Interviewer: The surface this nanobody covers is a stretch of strands with neighbouring loops and a little helix, on holo-ACP synthase from Flavobacteriales.

The target sequence is: MISVGNDIEEVSRFRRLLEIKPQMLQRIFSQYEWEYSLSKNQAQTLAGIWCAKEAVVKAVFNIKTIDVLDVQIQHHKSGAPYVFDILHFEMFANFEFSISISHTKNYATAICIVQKLF

The starting nanobody is: QVQLVESGGGLVQAGGSLRLSCAVSGRTSDIFYMGWFRQAPGKEREFVAGITADNGYPYVADSAKGRFTISRDNAKNSVYLQMDSLKPEDTALYYCAAQEYGHYMSPPNPARYSYWGQGTQVTVSS

This is the structural model for those sequences.
């Protein structure tokens, strides 16, 4: 079984939220994700991570409904993103998740492919 | 390809401390994540703490938060679990485990770990 999810988001939404309600964003993103974003273009990075979380949620829609808050994204040394954890991991024990994130000045997007290993 | 050897277990009184070590040998360049699990008699294997190989990001289970610290010494290819304020409930066989490079880590999930040590016994007396 293979399933896919994607998401696209305006970077300006996150730039505005960073200026007005940064504490709301800190509740949405893990401490790791937030700290990772601080050394980067923060609005663009958070928009990308959000898209990755949403892509994961959409990719598993027909298996289990989960929340973006259940998903944590991290980055390899190479810069490649990966799914660090999904709460309730027992349901996904036999699955593999592959993600990719891209952005422009104005938009961020992500894709997730989920595969059942056996 | 990868061998994990735990050491540092033993008998300790409640409130005491132990430091577990996991020596990693073989093809260590492909190791992505190192974790400690424990298993008490009649119970399921339980995640305790883990650490990423590339940037040393520690992740500690709620049951051990504030008492246990995980660290890595790259020069010695070793991972350490410092266990402080030990309780009788911490009595278990402690396993070191490793994941290779991948796209989905899931630190608490033992099925994600390809390599396991033999385990070291920790016994905490009251």
């Amino acid at each position: 079984m293979i399933s896919v999810g994607n998401d696209i988001e305006e970077v300006s939404r996150f730039r505005r939220l960073l200026e007005i309600k940064p504490q709301m964003l800190q509740r949405i993103f893990s401490q790791y994700e937030w700290e990772y974003s601080l050394s980067k273009n923060q609005a663009q990075t958070l928009a990308g991570i959000w898209c990755a979380k949403e892509a994961v949620v959409k990719a598993v829609f027909n298996i289990k409904t989960i929340d973006v808050l259940d998903v944590q994204i991290q980055h390899h040394k190479s810069g490649a993103p990966y799914v660090f954890d999904i709460l309730h991991f027992e349901m996904f024990a036999n699955f593999e998740f592959s993600i990719s994130i891209s952005h422009t000045k104005n938009y961020a997007t992500a894709i997730c492919i989920v595969q059942k290993l056996f | 390809q990868v061998q994990l050897v735990e050491s540092g277990g033993g008998l300790v009184q409640a409130g005491g401390s132990l430091r577990l070590s996991c020596a990693v040998s073989g093809r260590t360049s492909d190791i992505f994540y190192m974790g400690w699990f424990r298993q008490a008699p009649g119970k399921e294997r339980e995640f305790v703490a883990g650490i990423t190989a590339d940037n040393g990001y520690p992740y500690v289970a709620d049951s051990a938060k504030g008492r246990f610290t995980i660290s890595r010494d790259n020069a010695k290819n070793s991972v350490y679990l410092q266990m402080d304020s030990l309780k009788p409930e911490d009595t278990a066989l402690y396993y070191c485990a490793a994941q290779e490079y991948g796209h989905y880590m899931s630190p608490p999930n033992p099925a994600r770990y390809s390599y396991w040590g033999q385990g070291t016994q920790v016994t905490v007396s009251s």

How do they meet?

Designer: Numbering sequentially along each chain, the binder's CDR3 loop pairs backbone to backbone with target Val83 and Phe84, while CDR1 and CDR2 reach target Tyr32, His76, Lys77 and Tyr82. All structures and outcomes here are predictions from a model, and real binding may differ.

Interviewer: Binder Ser106 hydrogen-bonds to target Asp85 and the backbone of Phe84. What about serine 106 to arginine?

Designer: Predicted affinity decreases. Arginine keeps the backbone bond and forms a salt bridge with Asp85, so the contacts don't explain the loss. The starting design remains the parent, the one each change is made on.

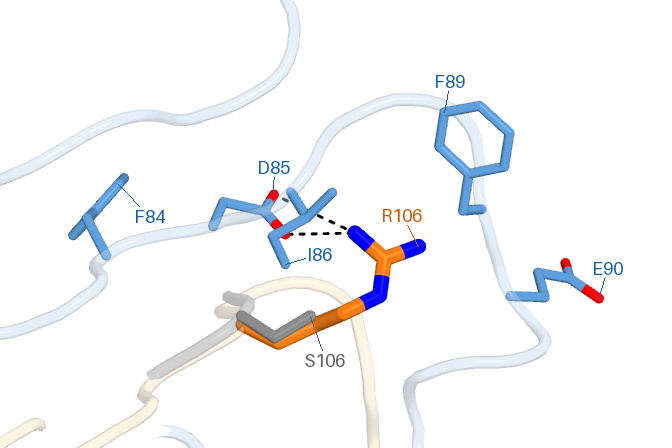
Serine 106 to arginine near target Phe84 and Asp85, with the old side chain gray, the new one orange and target residues blue. In every panel, a dashed line is a polar contact in that particular model; only those that persist from model to model count as bonds in the text.

Interviewer: Binder Asn55 has no steady contact, while Tyr104 lies against target Val83, Ile86 and Phe97. What happens with asparagine 55 to tryptophan plus tyrosine 104 to aspartate?

Designer: This candidate is predicted to bind far more weakly, and it can't be placed reliably on the target. A charge in that hydrophobic patch is probably costly, though the tryptophan may contribute.

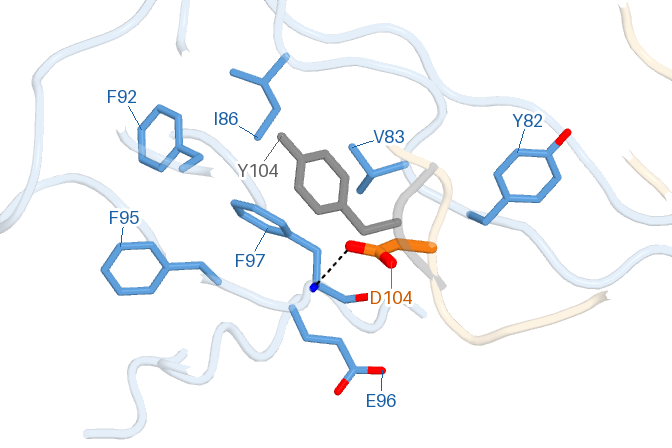
Tyrosine 104 to aspartate, with target Val83, Ile86 and Phe97.

Interviewer: And tyrosine 33 to aspartate with tyrosine 59 to phenylalanine? Binder Tyr33 grazes target Phe84, and Tyr59 rests on it.

Designer: The predicted effect is strongly negative, with no trustworthy model of the complex. Aspartate may suit the aromatic neighbourhood poorly, but the two changes can't be separated.

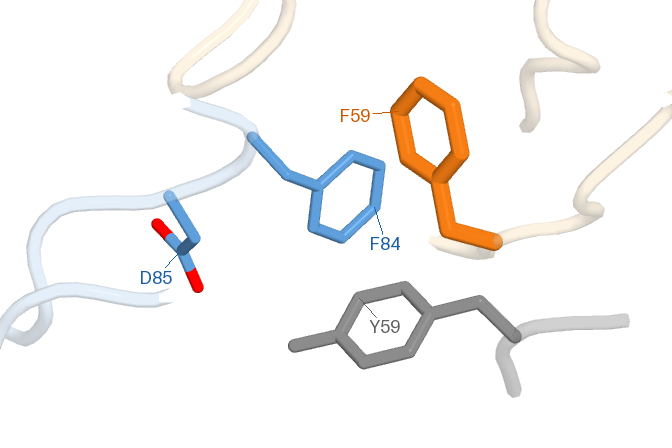
Tyrosine 59 to phenylalanine, with target Phe84 and Asp85.

Interviewer: In CDR2, Tyr57 leans on target Tyr32. How does tyrosine 57 to valine fare?

Designer: The modelled interaction gets much weaker. Valine still reaches Tyr32, but presumably offers much less surface than a ring.

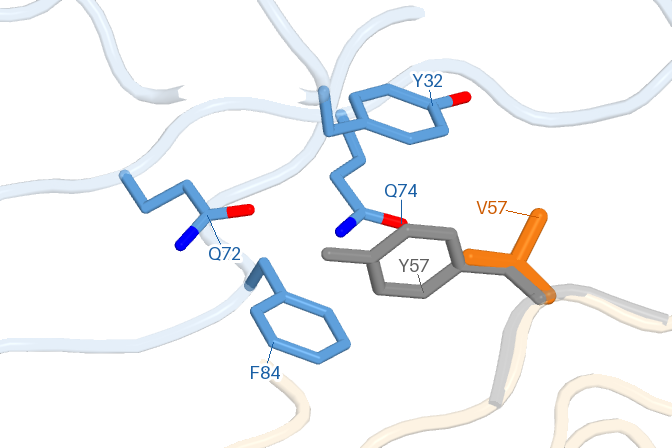
Tyrosine 57 to valine, with target Tyr32 and Gln74.

Interviewer: In CDR3, His103 touches target Glu96 and Ser98, and its backbone bonds to Val83 and Glu96. What does histidine 103 to glycine do?

Designer: It is expected to enhance affinity, and this candidate becomes the parent. Both backbone bonds survive without the side-chain contacts. Glycine may let the loop settle against the strand with less strain.

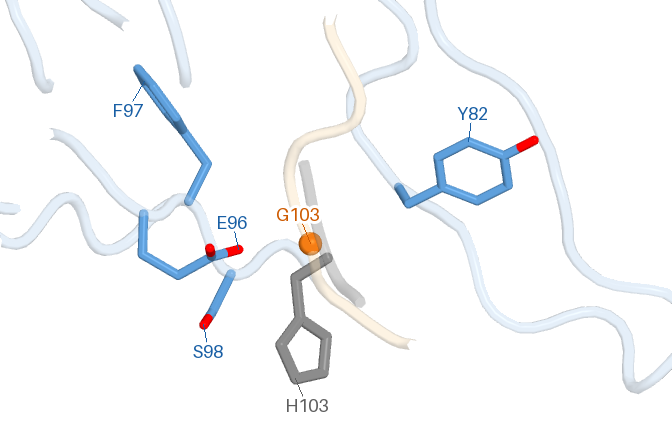
Histidine 103 to glycine, with target Glu96 and Ser98.

Interviewer: In CDR1, Phe32 sits against target His76 and Tyr82. What about phenylalanine 32 to leucine?

Designer: Predicted affinity is about the same, so the parent keeps phenylalanine. Leucine retains only the His76 contact, suggesting that the ring isn't essential.

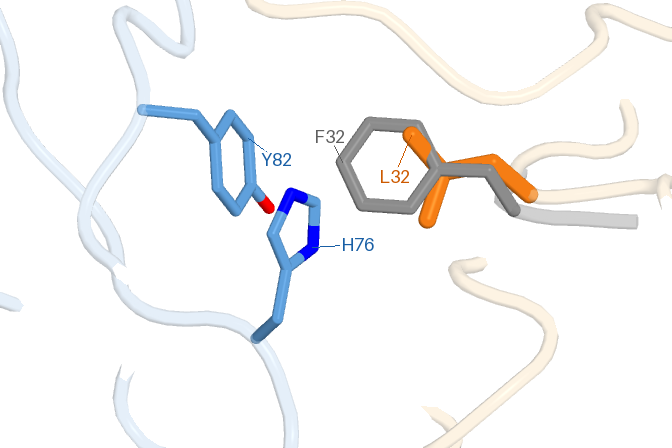
Phenylalanine 32 to leucine, with target His76 and Tyr82.

Interviewer: Suppose that change comes with threonine 52 to glutamine. Binder Thr52 only brushes target Gln74 and Tyr82.

Designer: Then predicted affinity decreases sharply. Glutamine hydrogen-bonds to both, and leucine touches His76 and Tyr82, but binder Tyr57 loses contact with Gln74. Since leucine alone is neutral, the longer glutamine is the likely cause, perhaps through crowding.

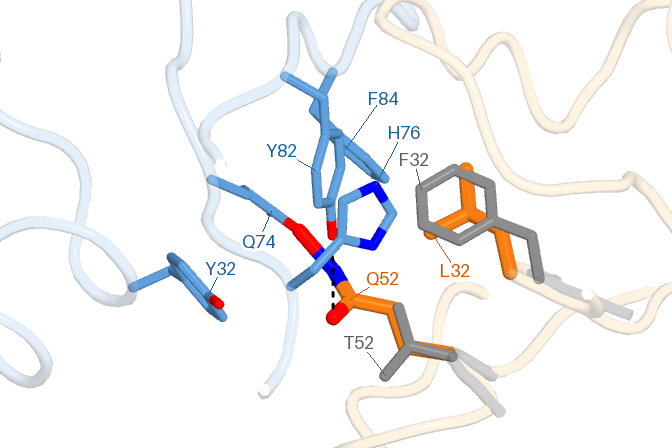
Threonine 52 to glutamine and phenylalanine 32 to leucine, with target Gln74, His76 and Tyr82.

Interviewer: What of serine 106 to asparagine with arginine 112 to tryptophan? The serine bonds to target Phe84 and Asp85. The arginine bonds to the backbone of target Ala93 and Phe95 and forms a salt bridge with Glu96.

Designer: The pair is expected to reduce affinity greatly, and no dependable arrangement emerges. Tryptophan can't supply the salt bridge, which may matter, although neither change is isolated.

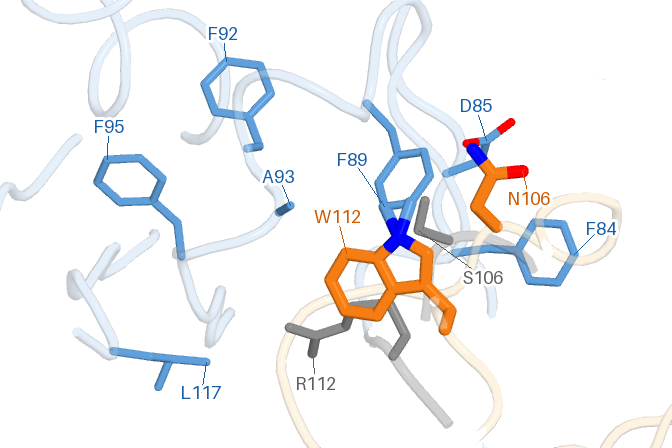
Arginine 112 to tryptophan and serine 106 to asparagine, with target Asp85, Ala93 and Phe95.

Interviewer: Binder Ala53 has no lasting contact, while Met105 lies on target Tyr82 and Phe84 and pairs with the Val83 backbone. How about alanine 53 to leucine plus methionine 105 to isoleucine?

Designer: This candidate is predicted to bind more tightly, and both changes carry forward. Isoleucine keeps methionine's contacts, and leucine makes no steady ones. Binder Tyr33 now settles on target Phe84, and binder Asn55 bonds to the backbone of target His75. The loops may be better seated, through either change or both.

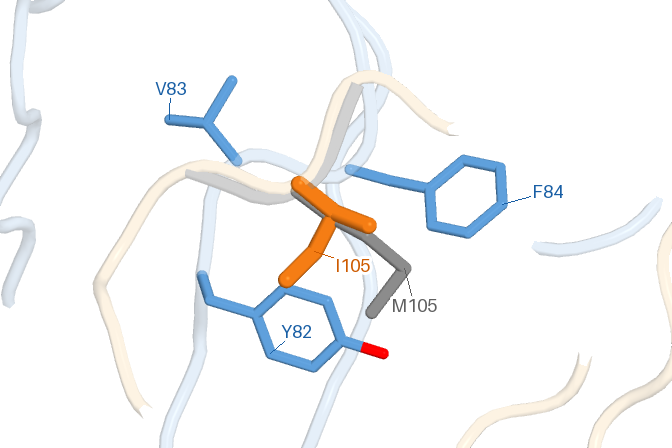
Methionine 105 to isoleucine, with target Tyr82, Val83 and Phe84.

Interviewer: Binder Pro108 hardly reaches target Asp85. What follows from proline 108 to threonine?

Designer: The modelled interaction gets stronger, giving a new parent. Threonine has no steady target contact, so the interface offers no direct explanation. Removing proline's constraint might relax CDR3.

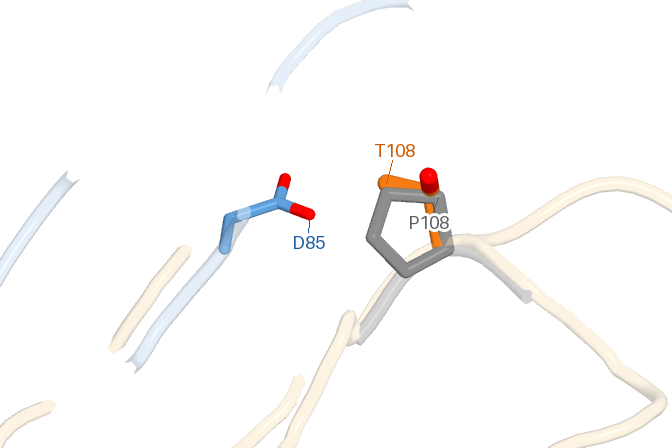
Proline 108 to threonine, with target Asp85.

Interviewer: Binder Tyr104 now nestles among target Val83, Asp85, Ile86, Phe92 and Phe97. And tyrosine 104 to phenylalanine?

Designer: The predicted effect is negative. The ring keeps those neighbours, but backbone bonds shift: binder Ser106 loses target Phe84, while binder Phe104 gains Glu96 and Ile105 gains Asp85. The hydroxyl may help position the loop.

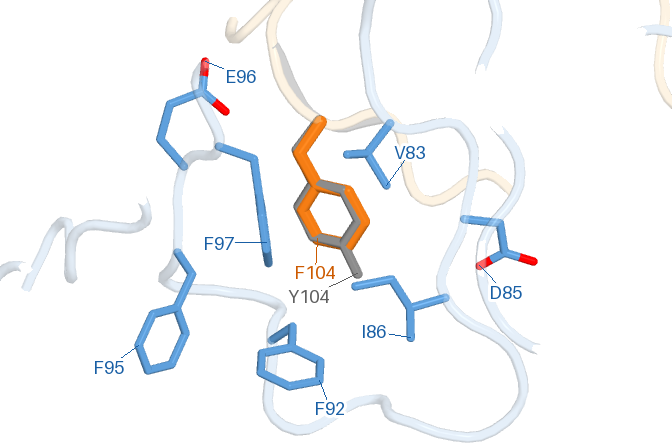
Tyrosine 104 to phenylalanine, with target Val83, Ile86, Phe92 and Phe97.

Interviewer: What about tyrosine 57 to phenylalanine, where the binder meets target Tyr32?

Designer: Predicted affinity is essentially unchanged, and the parent stays. The Tyr32 contact persists. Taken with the valine result, this suggests that the ring matters more than the hydroxyl.

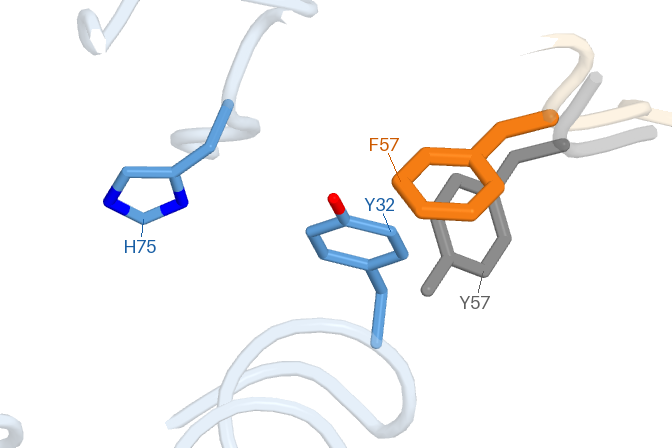
Tyrosine 57 to phenylalanine, with target Tyr32 and His75.

Interviewer: Back in the target's hydrophobic patch, what does tyrosine 104 to valine do?

Designer: That candidate is predicted to bind far more weakly. Valine touches target Val83 and Phe97 but loses Asp85, Ile86 and Phe92. A hydrophobic side chain apparently needs enough reach to fill this site.

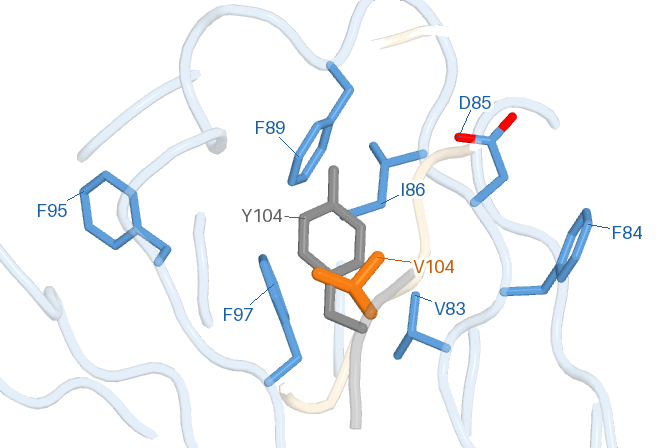
Tyrosine 104 to valine, with target Val83, Ile86 and Phe97.

Interviewer: Binder Arg112 holds target Ala93, Phe95 and Glu96. How does arginine 112 to isoleucine fare?

Designer: Predicted affinity decreases greatly. Isoleucine merely rests on Ala93, and binder Tyr101 and Gly103 also let go of Glu96. New contacts elsewhere seem unable to replace arginine's charge and hydrogen bonds.

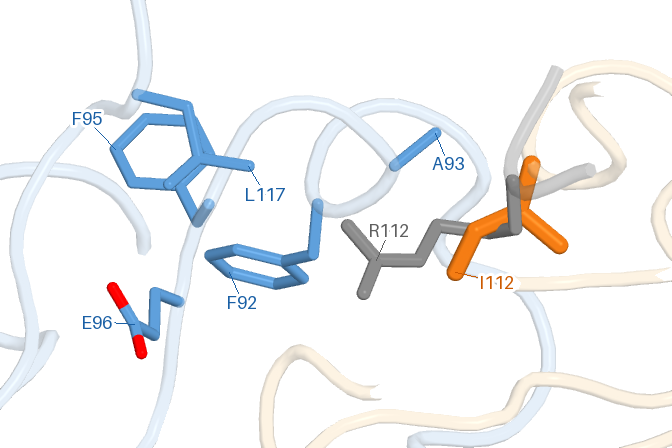
Arginine 112 to isoleucine, with target Ala93, Phe95 and Glu96.

Interviewer: Binder Gly102 skims target His76, Tyr82 and Glu96. What about glycine 102 to tyrosine?

Designer: The modelled interaction gets much weaker. Tyrosine contacts target Glu96 and Leu117 and pairs with the Phe97 backbone. However, binder Tyr101 and Gly103 lose Glu96, and binder Thr52 loses a hydrogen bond to Tyr82. The added bulk probably displaces its neighbours.

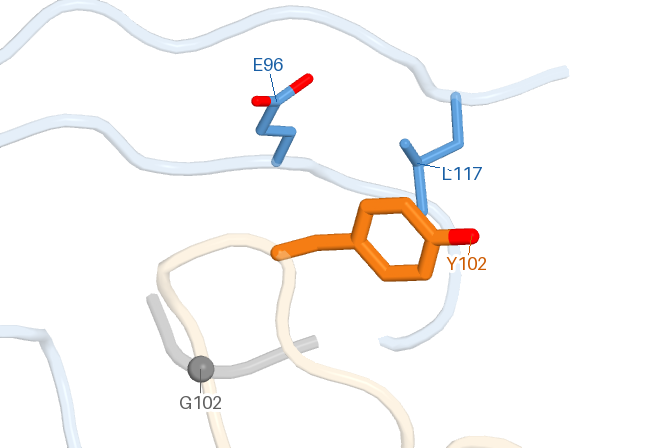
Glycine 102 to tyrosine, with target Glu96 and Leu117 and the old binder laid onto the new pose.

Interviewer: In the parent, Asp54 touches and hydrogen-bonds to target His76. And aspartate 54 to leucine?

Designer: It is expected to reduce affinity substantially. Leucine touches His76 without the hydrogen bond, and binder Thr52 loses its bond to target Tyr82. Although binder Asn55 gains contacts, His76 seems to prefer a polar partner here.

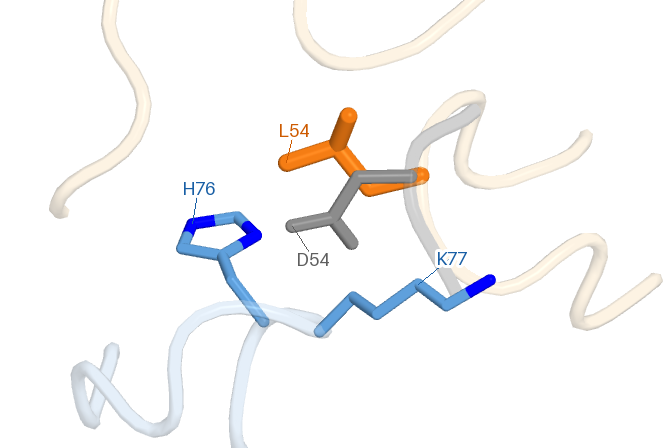
Aspartate 54 to leucine, with target His76 and Lys77.

Interviewer: Which candidate comes out best overall?

Designer: The one combining alanine 53 to leucine, histidine 103 to glycine, methionine 105 to isoleucine and proline 108 to threonine. It is predicted to bind far more tightly than the start, with a confidently modelled interface.

Its sequence is: QVQLVESGGGLVQAGGSLRLSCAVSGRTSDIFYMGWFRQAPGKEREFVAGITLDNGYPYVADSAKGRFTISRDNAKNSVYLQMDSLKPEDTALYYCAAQEYGGYISPTNPARYSYWGQGTQVTVSS

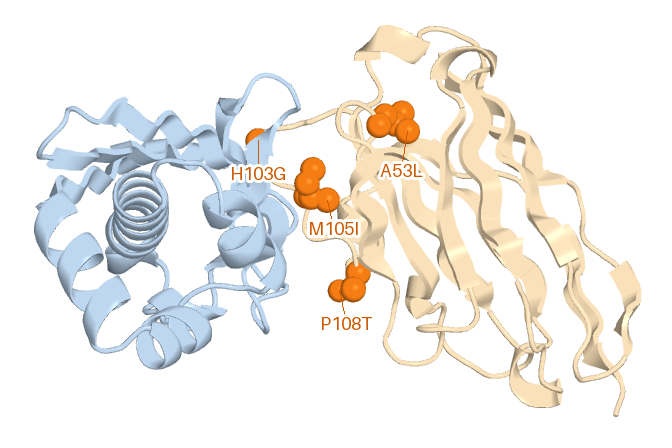
The whole final complex, with the target pale blue, the binder pale orange and side chains that differ from the start as orange spheres.

Interviewer: So what does this target want from a binder?

Designer: The predictions favor a CDR3 whose backbone pairs with target Val83 and Phe84, with glycines at binder positions 102 and 103 and Tyr104 filling the hydrophobic patch. Binder Ser106 suits target Asp85, and binder Arg112 supplies charge for Glu96 and hydrogen bonds for the nearby backbone. In the binder, they also favor Thr108, Leu53 and Ile105 as a pair, an aromatic ring at 57, and Asp54 facing target His76. Position 32 accepts phenylalanine or leucine.

They argue against shrinking binder positions 57 or 104, adding bulk at 102, 106 or probably 52, and putting hydrophobic side chains in place of the charged ones at 54 and 112.